Designing a minibinder against the bacterial UPF0102 protein IMX26_04415

The starting design is a 63-residue minibinder that lays two helices and the loop between them against its target, the UPF0102 protein IMX26_04415. All structures and binding effects here are computed, not measured, and may be mistaken.

Target sequence: MSYNIVLGARGEKLACKYLKHKGYKIIETNFRCKLGEIDIIAEHRDTLVFVEVKTRTGDKYGLPQEAITNHKKLKIKRTAQFYMASKHIDMQLFLFRFDCIALVLKKGSNRPEYFRHIKNIYL

Starting binder sequence: DKEKEEVRALIIKLLVLLAKDGLDDKSLKDAALEVVEYFNREGIKFTDKEVDDILKEVKEKAQ

The predicted pose of the binder on its target:
Amino acid sequence: MSYNIVLGARGEKLACKYLKHKGYKIIETNFRCKLGEIDIIAEHRDTLVFVEVKTRTGDKYGLPQEAITNHKKLKIKRTAQFYMASKHIDMQLFLFRFDCIALVLKKGSNRPEYFRHIKNIYL
Amino acid sequence: DKEKEEVRALIIKLLVLLAKDGLDDKSLKDAALEVVEYFNREGIKFTDKEVDDILKEVKEKAQ
């Protein structure tokens, strides 16, 4: 298993624990279709929340939202639309949003050096 | 069948949004086939002709 895959899995696990602690219901992780992928799909206060998890290593600054390209944003949006349709959810009638969880991990540590939950990143 | 018509309308709403966002025709057809497969597993089946009809309607609505 490559280092980047292990790092991503660690970040997603921490993000899920954080979201559960904040009262989110985790519906699904690592949803994939031909249009793209979404790291975490959760529900909070009758709102469907699509979460991108950005995990980095290292000891320096770099806001994770700067790493999300317009192409990636479009893929996440399309994938969320597909997901909602596949679950009988009319996105014109249902509340949803996109969030980012950004974290920085040291090798060998499960305590993030940096952790931000950024809500409503695409609207 | 009411349920099938509701699903058909939902599929069209999805595909119109994707088309207006600039998804190319091949990817749009691929998305249509994939979402239909999700509903097929629930017993709501669409024929190849019905998918083609959906895609024609999507192109008209997306302009």

The binder's first helix runs along a target helix, with binder Leu14 resting on target Gln81, Phe82 and Ala85. Salt bridges on either side join binder Lys13 to target Asp90 and binder Asp21 to target Lys77. The second helix gathers around target Phe82 and reaches toward His88. Each variant is made from the current lead, the best design so far, and compared with it.

What does phenylalanine in place of Leu23, in the binder's loop, do?

Result: It is predicted to impair binding severely. Leu23 lies against target Leu35 and Arg78, whereas the variant cannot be placed reliably on the target. A rigid ring may be too bulky for this spot.

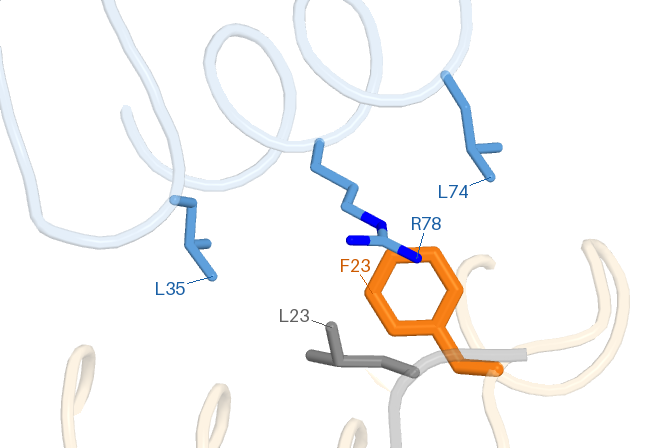
Phenylalanine in place of Leu23 near target Leu35, Leu74 and Arg78, with the old side chain gray, the new one orange and target residues blue. Each close-up shows one of several predicted models, with close polar atoms joined by dashes; some don't hold up in repeat predictions, and the text doesn't count them.

How does histidine in place of Glu34, on the binder's second helix, fare?

Result: Predicted binding is much weaker. Glu34 touches target Cys33, Lys34 and Phe82 and hydrogen bonds to the Lys34 backbone. With histidine the binding position is uncertain, perhaps because the ring lacks glutamate's charge and flexible reach.

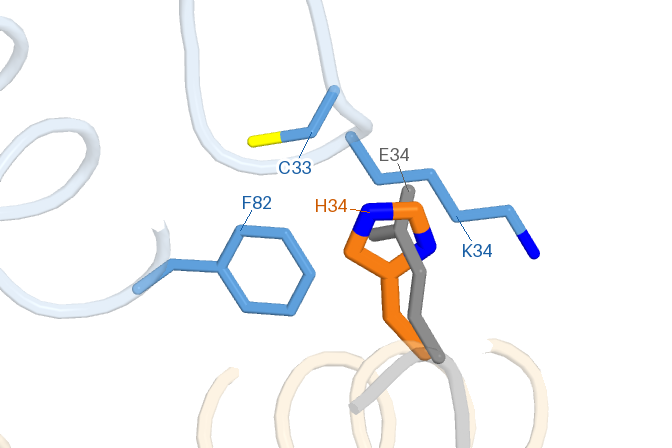
Histidine in place of Glu34, with target Cys33, Lys34 and Phe82.

What about methionine in place of Leu10, on the first helix, with phenylalanine in place of Glu34?

Result: The pair scores far below the current lead, and no dependable complex emerges. Leu10 had rested against target His88 and Asp90. Phenylalanine cannot make Glu34's side-chain hydrogen bond, a plausible cause, though the edits cannot be separated.

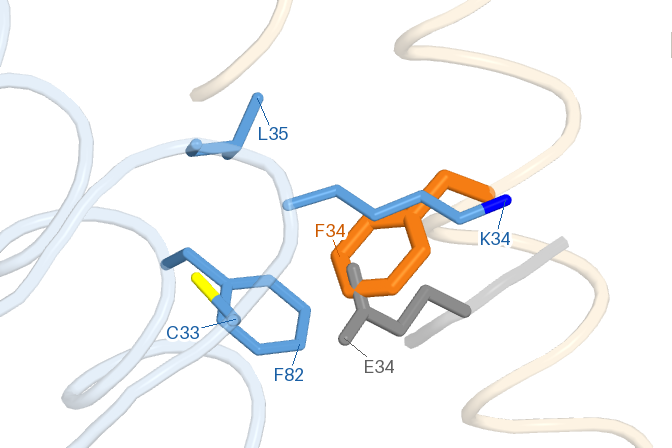
Phenylalanine in place of Glu34, with target Cys33, Lys34, Leu35 and Phe82.

How does tyrosine in place of Leu23 compare?

Result: It is predicted to be strongly deleterious. Leucine's fit against target Leu35 and Arg78 again gives way to an uncertain placement. With or without a hydroxyl, an aromatic ring seems to be the wrong shape here.

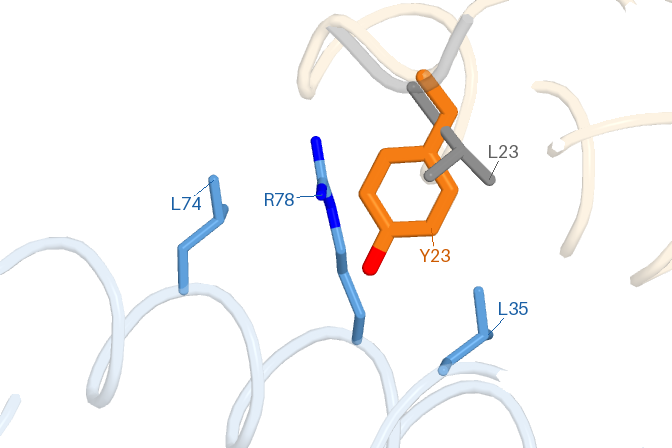
Tyrosine in place of Leu23, laid onto the earlier design's pose, with target Leu35, Leu74 and Arg78.

What follows from serine in place of Ile44, in the loop after the second helix?

Result: The variant comes out behind in the prediction. Ile44 only grazes target His88, and serine makes no lasting contact. Binder Tyr38 also loses touch with target Phe82, so isoleucine may help support the second helix.

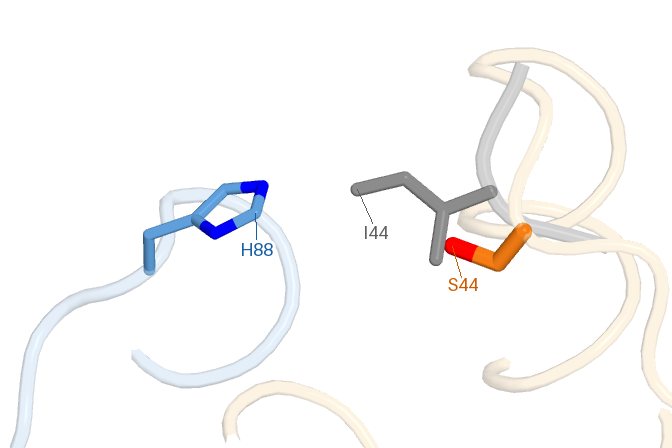
Serine in place of Ile44, with target His88.

What is the effect of leucine in place of Val35, on the second helix?

Result: It is predicted to improve binding and is carried forward. Valine reaches only target Phe82, while leucine also covers Ala85 and Ser86. The longer hydrophobic side chain probably fills spare room, although binder Leu18 loses contact with the target's Leu35.

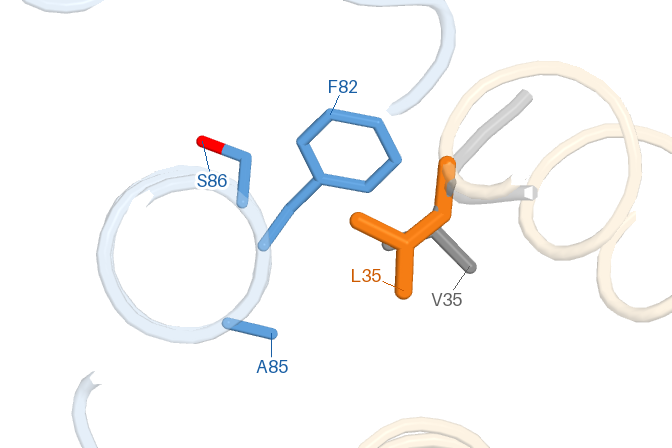
Leucine in place of Val35, with target Phe82, Ala85 and Ser86.

What happens with asparagine in place of Leu17, on the first helix?

Result: Predicted binding is stronger, and this edit also joins the current lead. Leucine's contact with target Met91 is exchanged for a hydrogen bond to Gln81. Amides pair readily with each other, which may suit this position better than a hydrophobic touch.

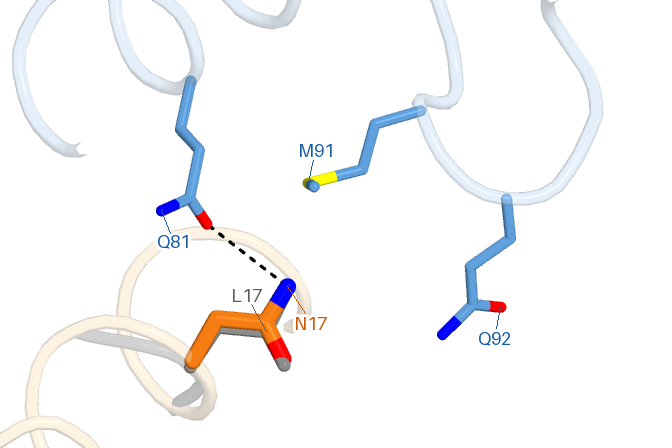
Asparagine in place of Leu17, with target Gln81, Met91 and Gln92.

And asparagine in place of Leu10?

Result: This edit scores far below the current lead. Leucine sits snugly against target His88 and Asp90, but asparagine only brushes them. Unlike at position 17, the amide appears to give up packing without finding a hydrogen-bond partner.

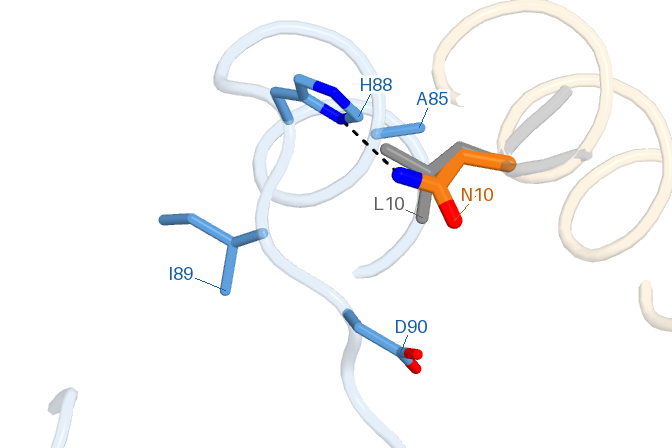
Asparagine in place of Leu10, with target Ala85, His88, Ile89 and Asp90.

What do serine in place of Leu18, on the first helix, and alanine in place of Leu23 do together?

Result: They are predicted to impair binding greatly, and the variant has no trustworthy position on the target. The leucines cover the patch formed by target Leu35 and Arg78. Shrinking both probably leaves it bare, though neither edit's share is known.

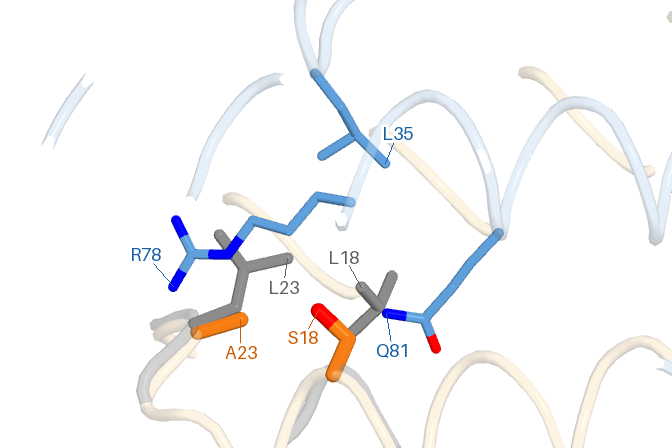
Serine in place of Leu18 and alanine in place of Leu23, laid onto the earlier design's pose, with target Leu35, Arg78 and Gln81.

How do asparagine in place of Val7, on the first helix, and arginine in place of Tyr38, on the second, fare?

Result: The pair is predicted to be beneficial, and both edits are kept. Valine hardly reaches target His88, whereas asparagine lies against it and forms a hydrogen bond. Arginine keeps tyrosine's contact with target Phe82, leaves Ser86, and stretches to Phe31 and the backbone of Arg32. Its length and hydrogen-bond donors seem suited to that strand, but either edit could account for the gain.

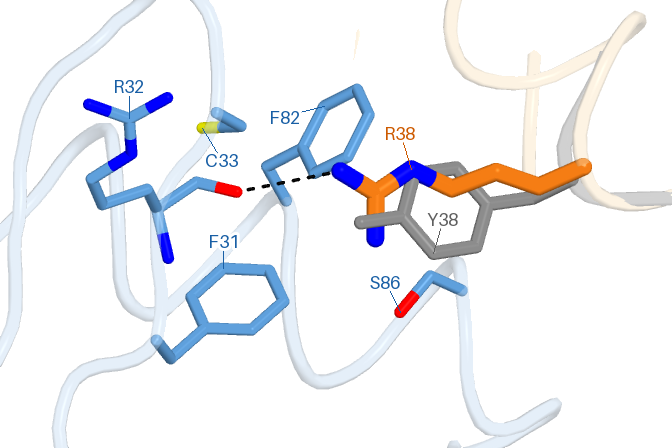
Arginine in place of Tyr38, with target Phe31, Arg32, Phe82 and Ser86.

What about tyrosine in place of Glu6, on the first helix, with histidine in place of Lys45, in the loop after the second?

Result: The pair is predicted to be neutral and is not kept. Neither original residue holds the target steadily, nor does His45. Tyr6 meets target His88 and hydrogen bonds to its backbone, and binder Lys13 picks up target Gln92. Why these additions bring no benefit is unclear.

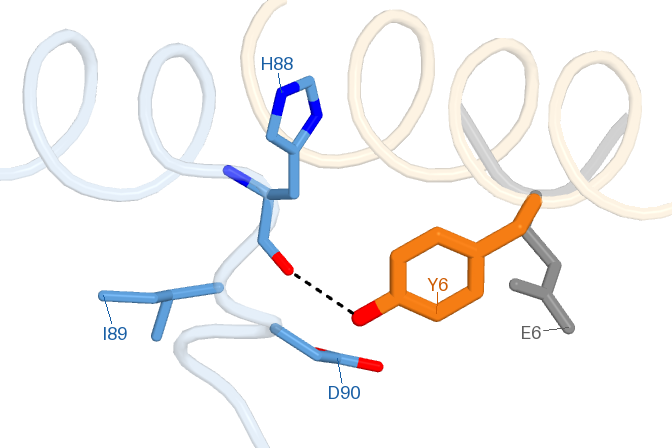
Tyrosine in place of Glu6, with target His88, Ile89 and Asp90.

What comes of glutamate in place of Asp21, on the first helix, with tryptophan in place of Phe39, on the second?

Result: Predicted binding is about the same, so the current lead stays. Glu21 keeps the salt bridge to target Lys77 and adds a hydrogen bond to Gln81, while binder Asn17 loses its own. Trp39 stays against target His88 and trades packing against Ser86 for a bond to its backbone. Gains and losses may cancel.

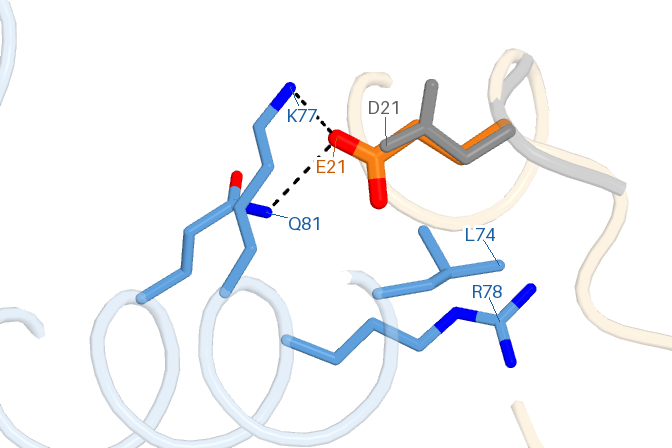
Glutamate in place of Asp21, with target Leu74, Lys77, Arg78 and Gln81.

What does glutamate in place of Asp21 do alone?

Result: It scores level with the current lead and is set aside. The salt bridge to target Lys77 persists, while a hydrogen bond to Gln81 replaces the backbone bond with Arg78. Either acidic side chain seems to serve.

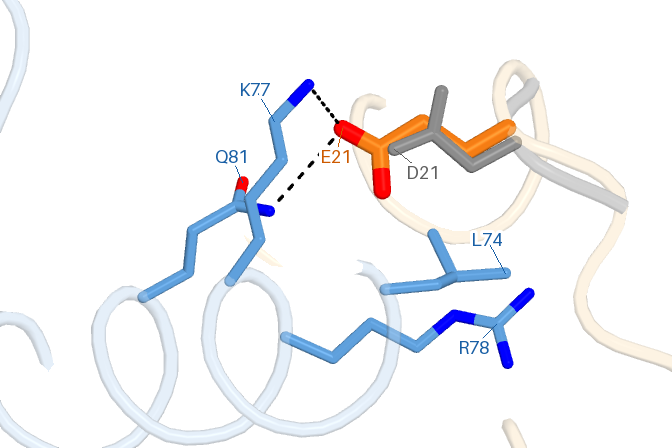
Glutamate alone in place of Asp21, with target Lys77, Arg78 and Gln81.

How does valine in place of Asn7 combine with isoleucine in place of Ala31, on the second helix?

Result: The variant comes out even in the prediction and is not adopted. Valine touches target His88 but loses the hydrogen bond. Isoleucine presses against target Lys34, Leu35 and Phe82, where alanine only skims the last two. Either the edits offset each other or neither matters much.

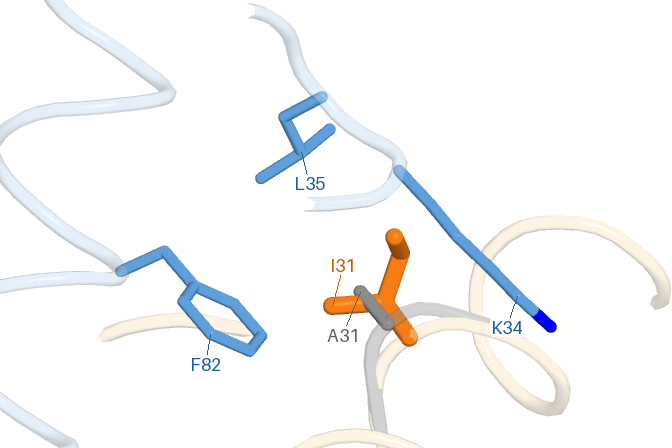
Isoleucine in place of Ala31, with target Lys34, Leu35 and Phe82.

What if isoleucine in place of Ala31 comes with valine in place of the binder's Leu35?

Result: Predicted binding barely changes, and the current lead stands. Ile31 again meets target Lys34, Leu35 and Phe82, while valine gives up Ala85 and Ser86. Since leucine scored above valine earlier, added bulk at position 31 may compensate for its loss.

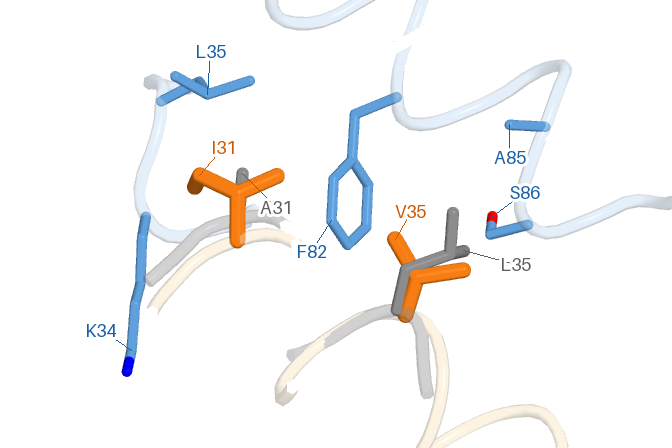
Isoleucine in place of Ala31 and valine in place of binder Leu35, with target Lys34, Leu35, Phe82, Ala85 and Ser86.

What does tryptophan in place of Phe39 do alone?

Result: It is predicted to be neutral and is left out. Phenylalanine touches target Ser86 and His88, tryptophan only His88, and binder Asn7 no longer lies against that histidine. The larger ring seems tolerated without adding anything.

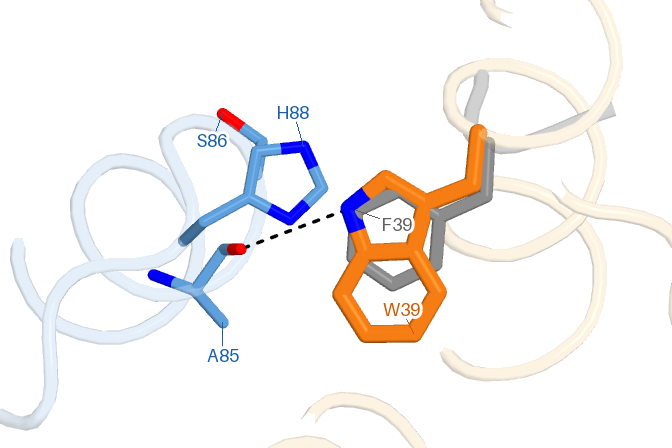
Tryptophan in place of Phe39, with target Ala85, Ser86 and His88.

How does lysine in place of Glu34 fare?

Result: Predicted binding is far weaker, with no credible arrangement of the complex. Lysine cannot accept glutamate's hydrogen bond from the backbone of target Lys34. Its positive charge may also be repelled by that residue and target Arg32.

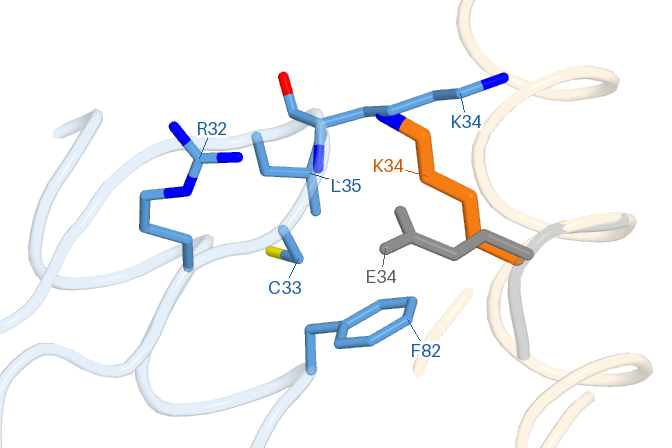
Lysine in place of Glu34, laid onto the earlier design's pose, with target Arg32, Cys33, Lys34 and Phe82.

What happens with glycine in place of Leu14 and tyrosine in place of Asp21, both on the first helix?

Result: The variant falls far behind in the prediction. Glycine abandons leucine's seat on target Gln81, Phe82 and Ala85, scarcely reaching Ala85, and may loosen the helix. Tyrosine spreads over target Leu74, Lys77, Arg78 and Gln81 but forfeits the salt bridge. Either loss could be responsible.

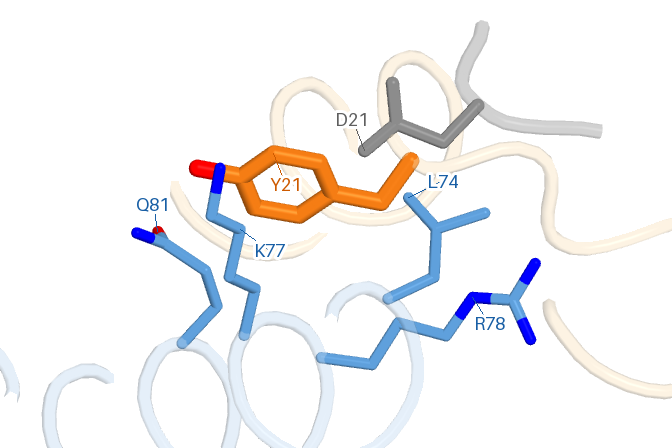
Tyrosine in place of Asp21, with target Leu74, Lys77, Arg78 and Gln81.

What about leucine in place of Asp21 with glutamine in place of Glu34?

Result: The pair is predicted to be strongly deleterious. Leu21 touches target Arg78 but loses the backbone bond to it and the Lys77 salt bridge, and binder Asn17 lets go of target Gln81. Gln34 preserves glutamate's contacts. That casts suspicion on position 21, but both edits remove a negative charge beside basic target residues, so both may contribute.

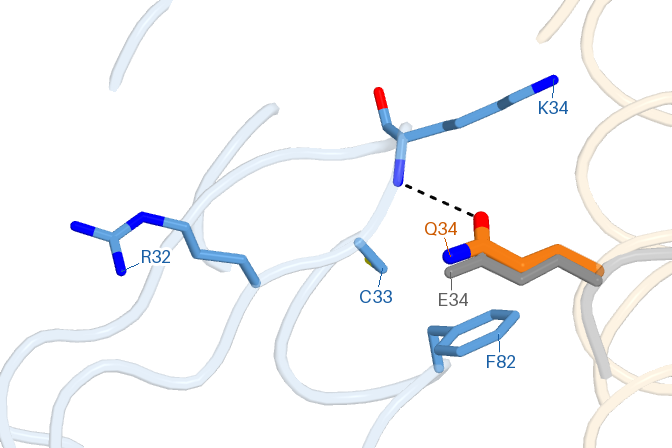
Glutamine in place of Glu34, with target Arg32, Cys33, Lys34 and Phe82.

The best design overall carries Asn7, Asn17, Leu35 and Arg38. Its predicted binding is far stronger than the starting design's, and its interface is modelled with confidence.

Final binder sequence: DKEKEENRALIIKLLVNLAKDGLDDKSLKDAALELVERFNREGIKFTDKEVDDILKEVKEKAQ

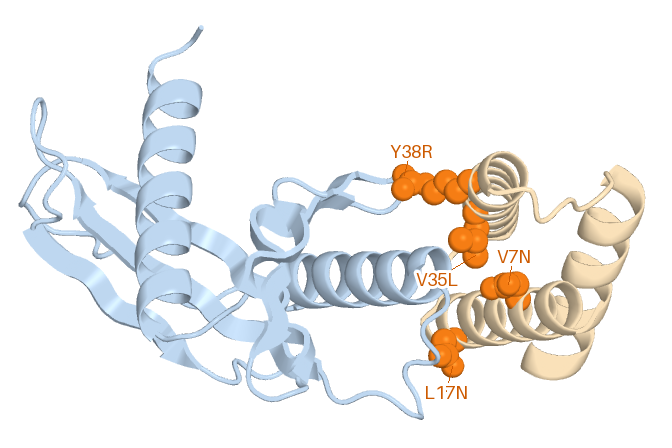
The final complex, with the target pale blue, the binder pale orange and side chains that differ from the start as orange spheres.

The predictions favor a binder with leucines along the interface: position 35 and probably 14 over target Phe82 and Ala85, position 10 against target His88 and Asp90, and position 23, probably with 18, by target Leu35 and Arg78. Either phenylalanine or tryptophan serves at 39, and isoleucine at 44 seems to lend support.

Around this core, they favor glutamate at 34 to meet the backbone of target Lys34, an acidic residue at 21 for target Lys77, and asparagine at 17 for target Gln81. Arginine at 38, reaching the target strand, and asparagine at 7, bonding to target His88, are favored as a pair.

They argue against aromatic rings at 23, histidine or lysine at 34, asparagine at 10, serine at 44, and shrinking 18 and 23 together. Removing the side chain at 14 or the charge at 21 also looks risky, though neither is tested alone. Extra contacts at the rim do not by themselves improve predicted binding.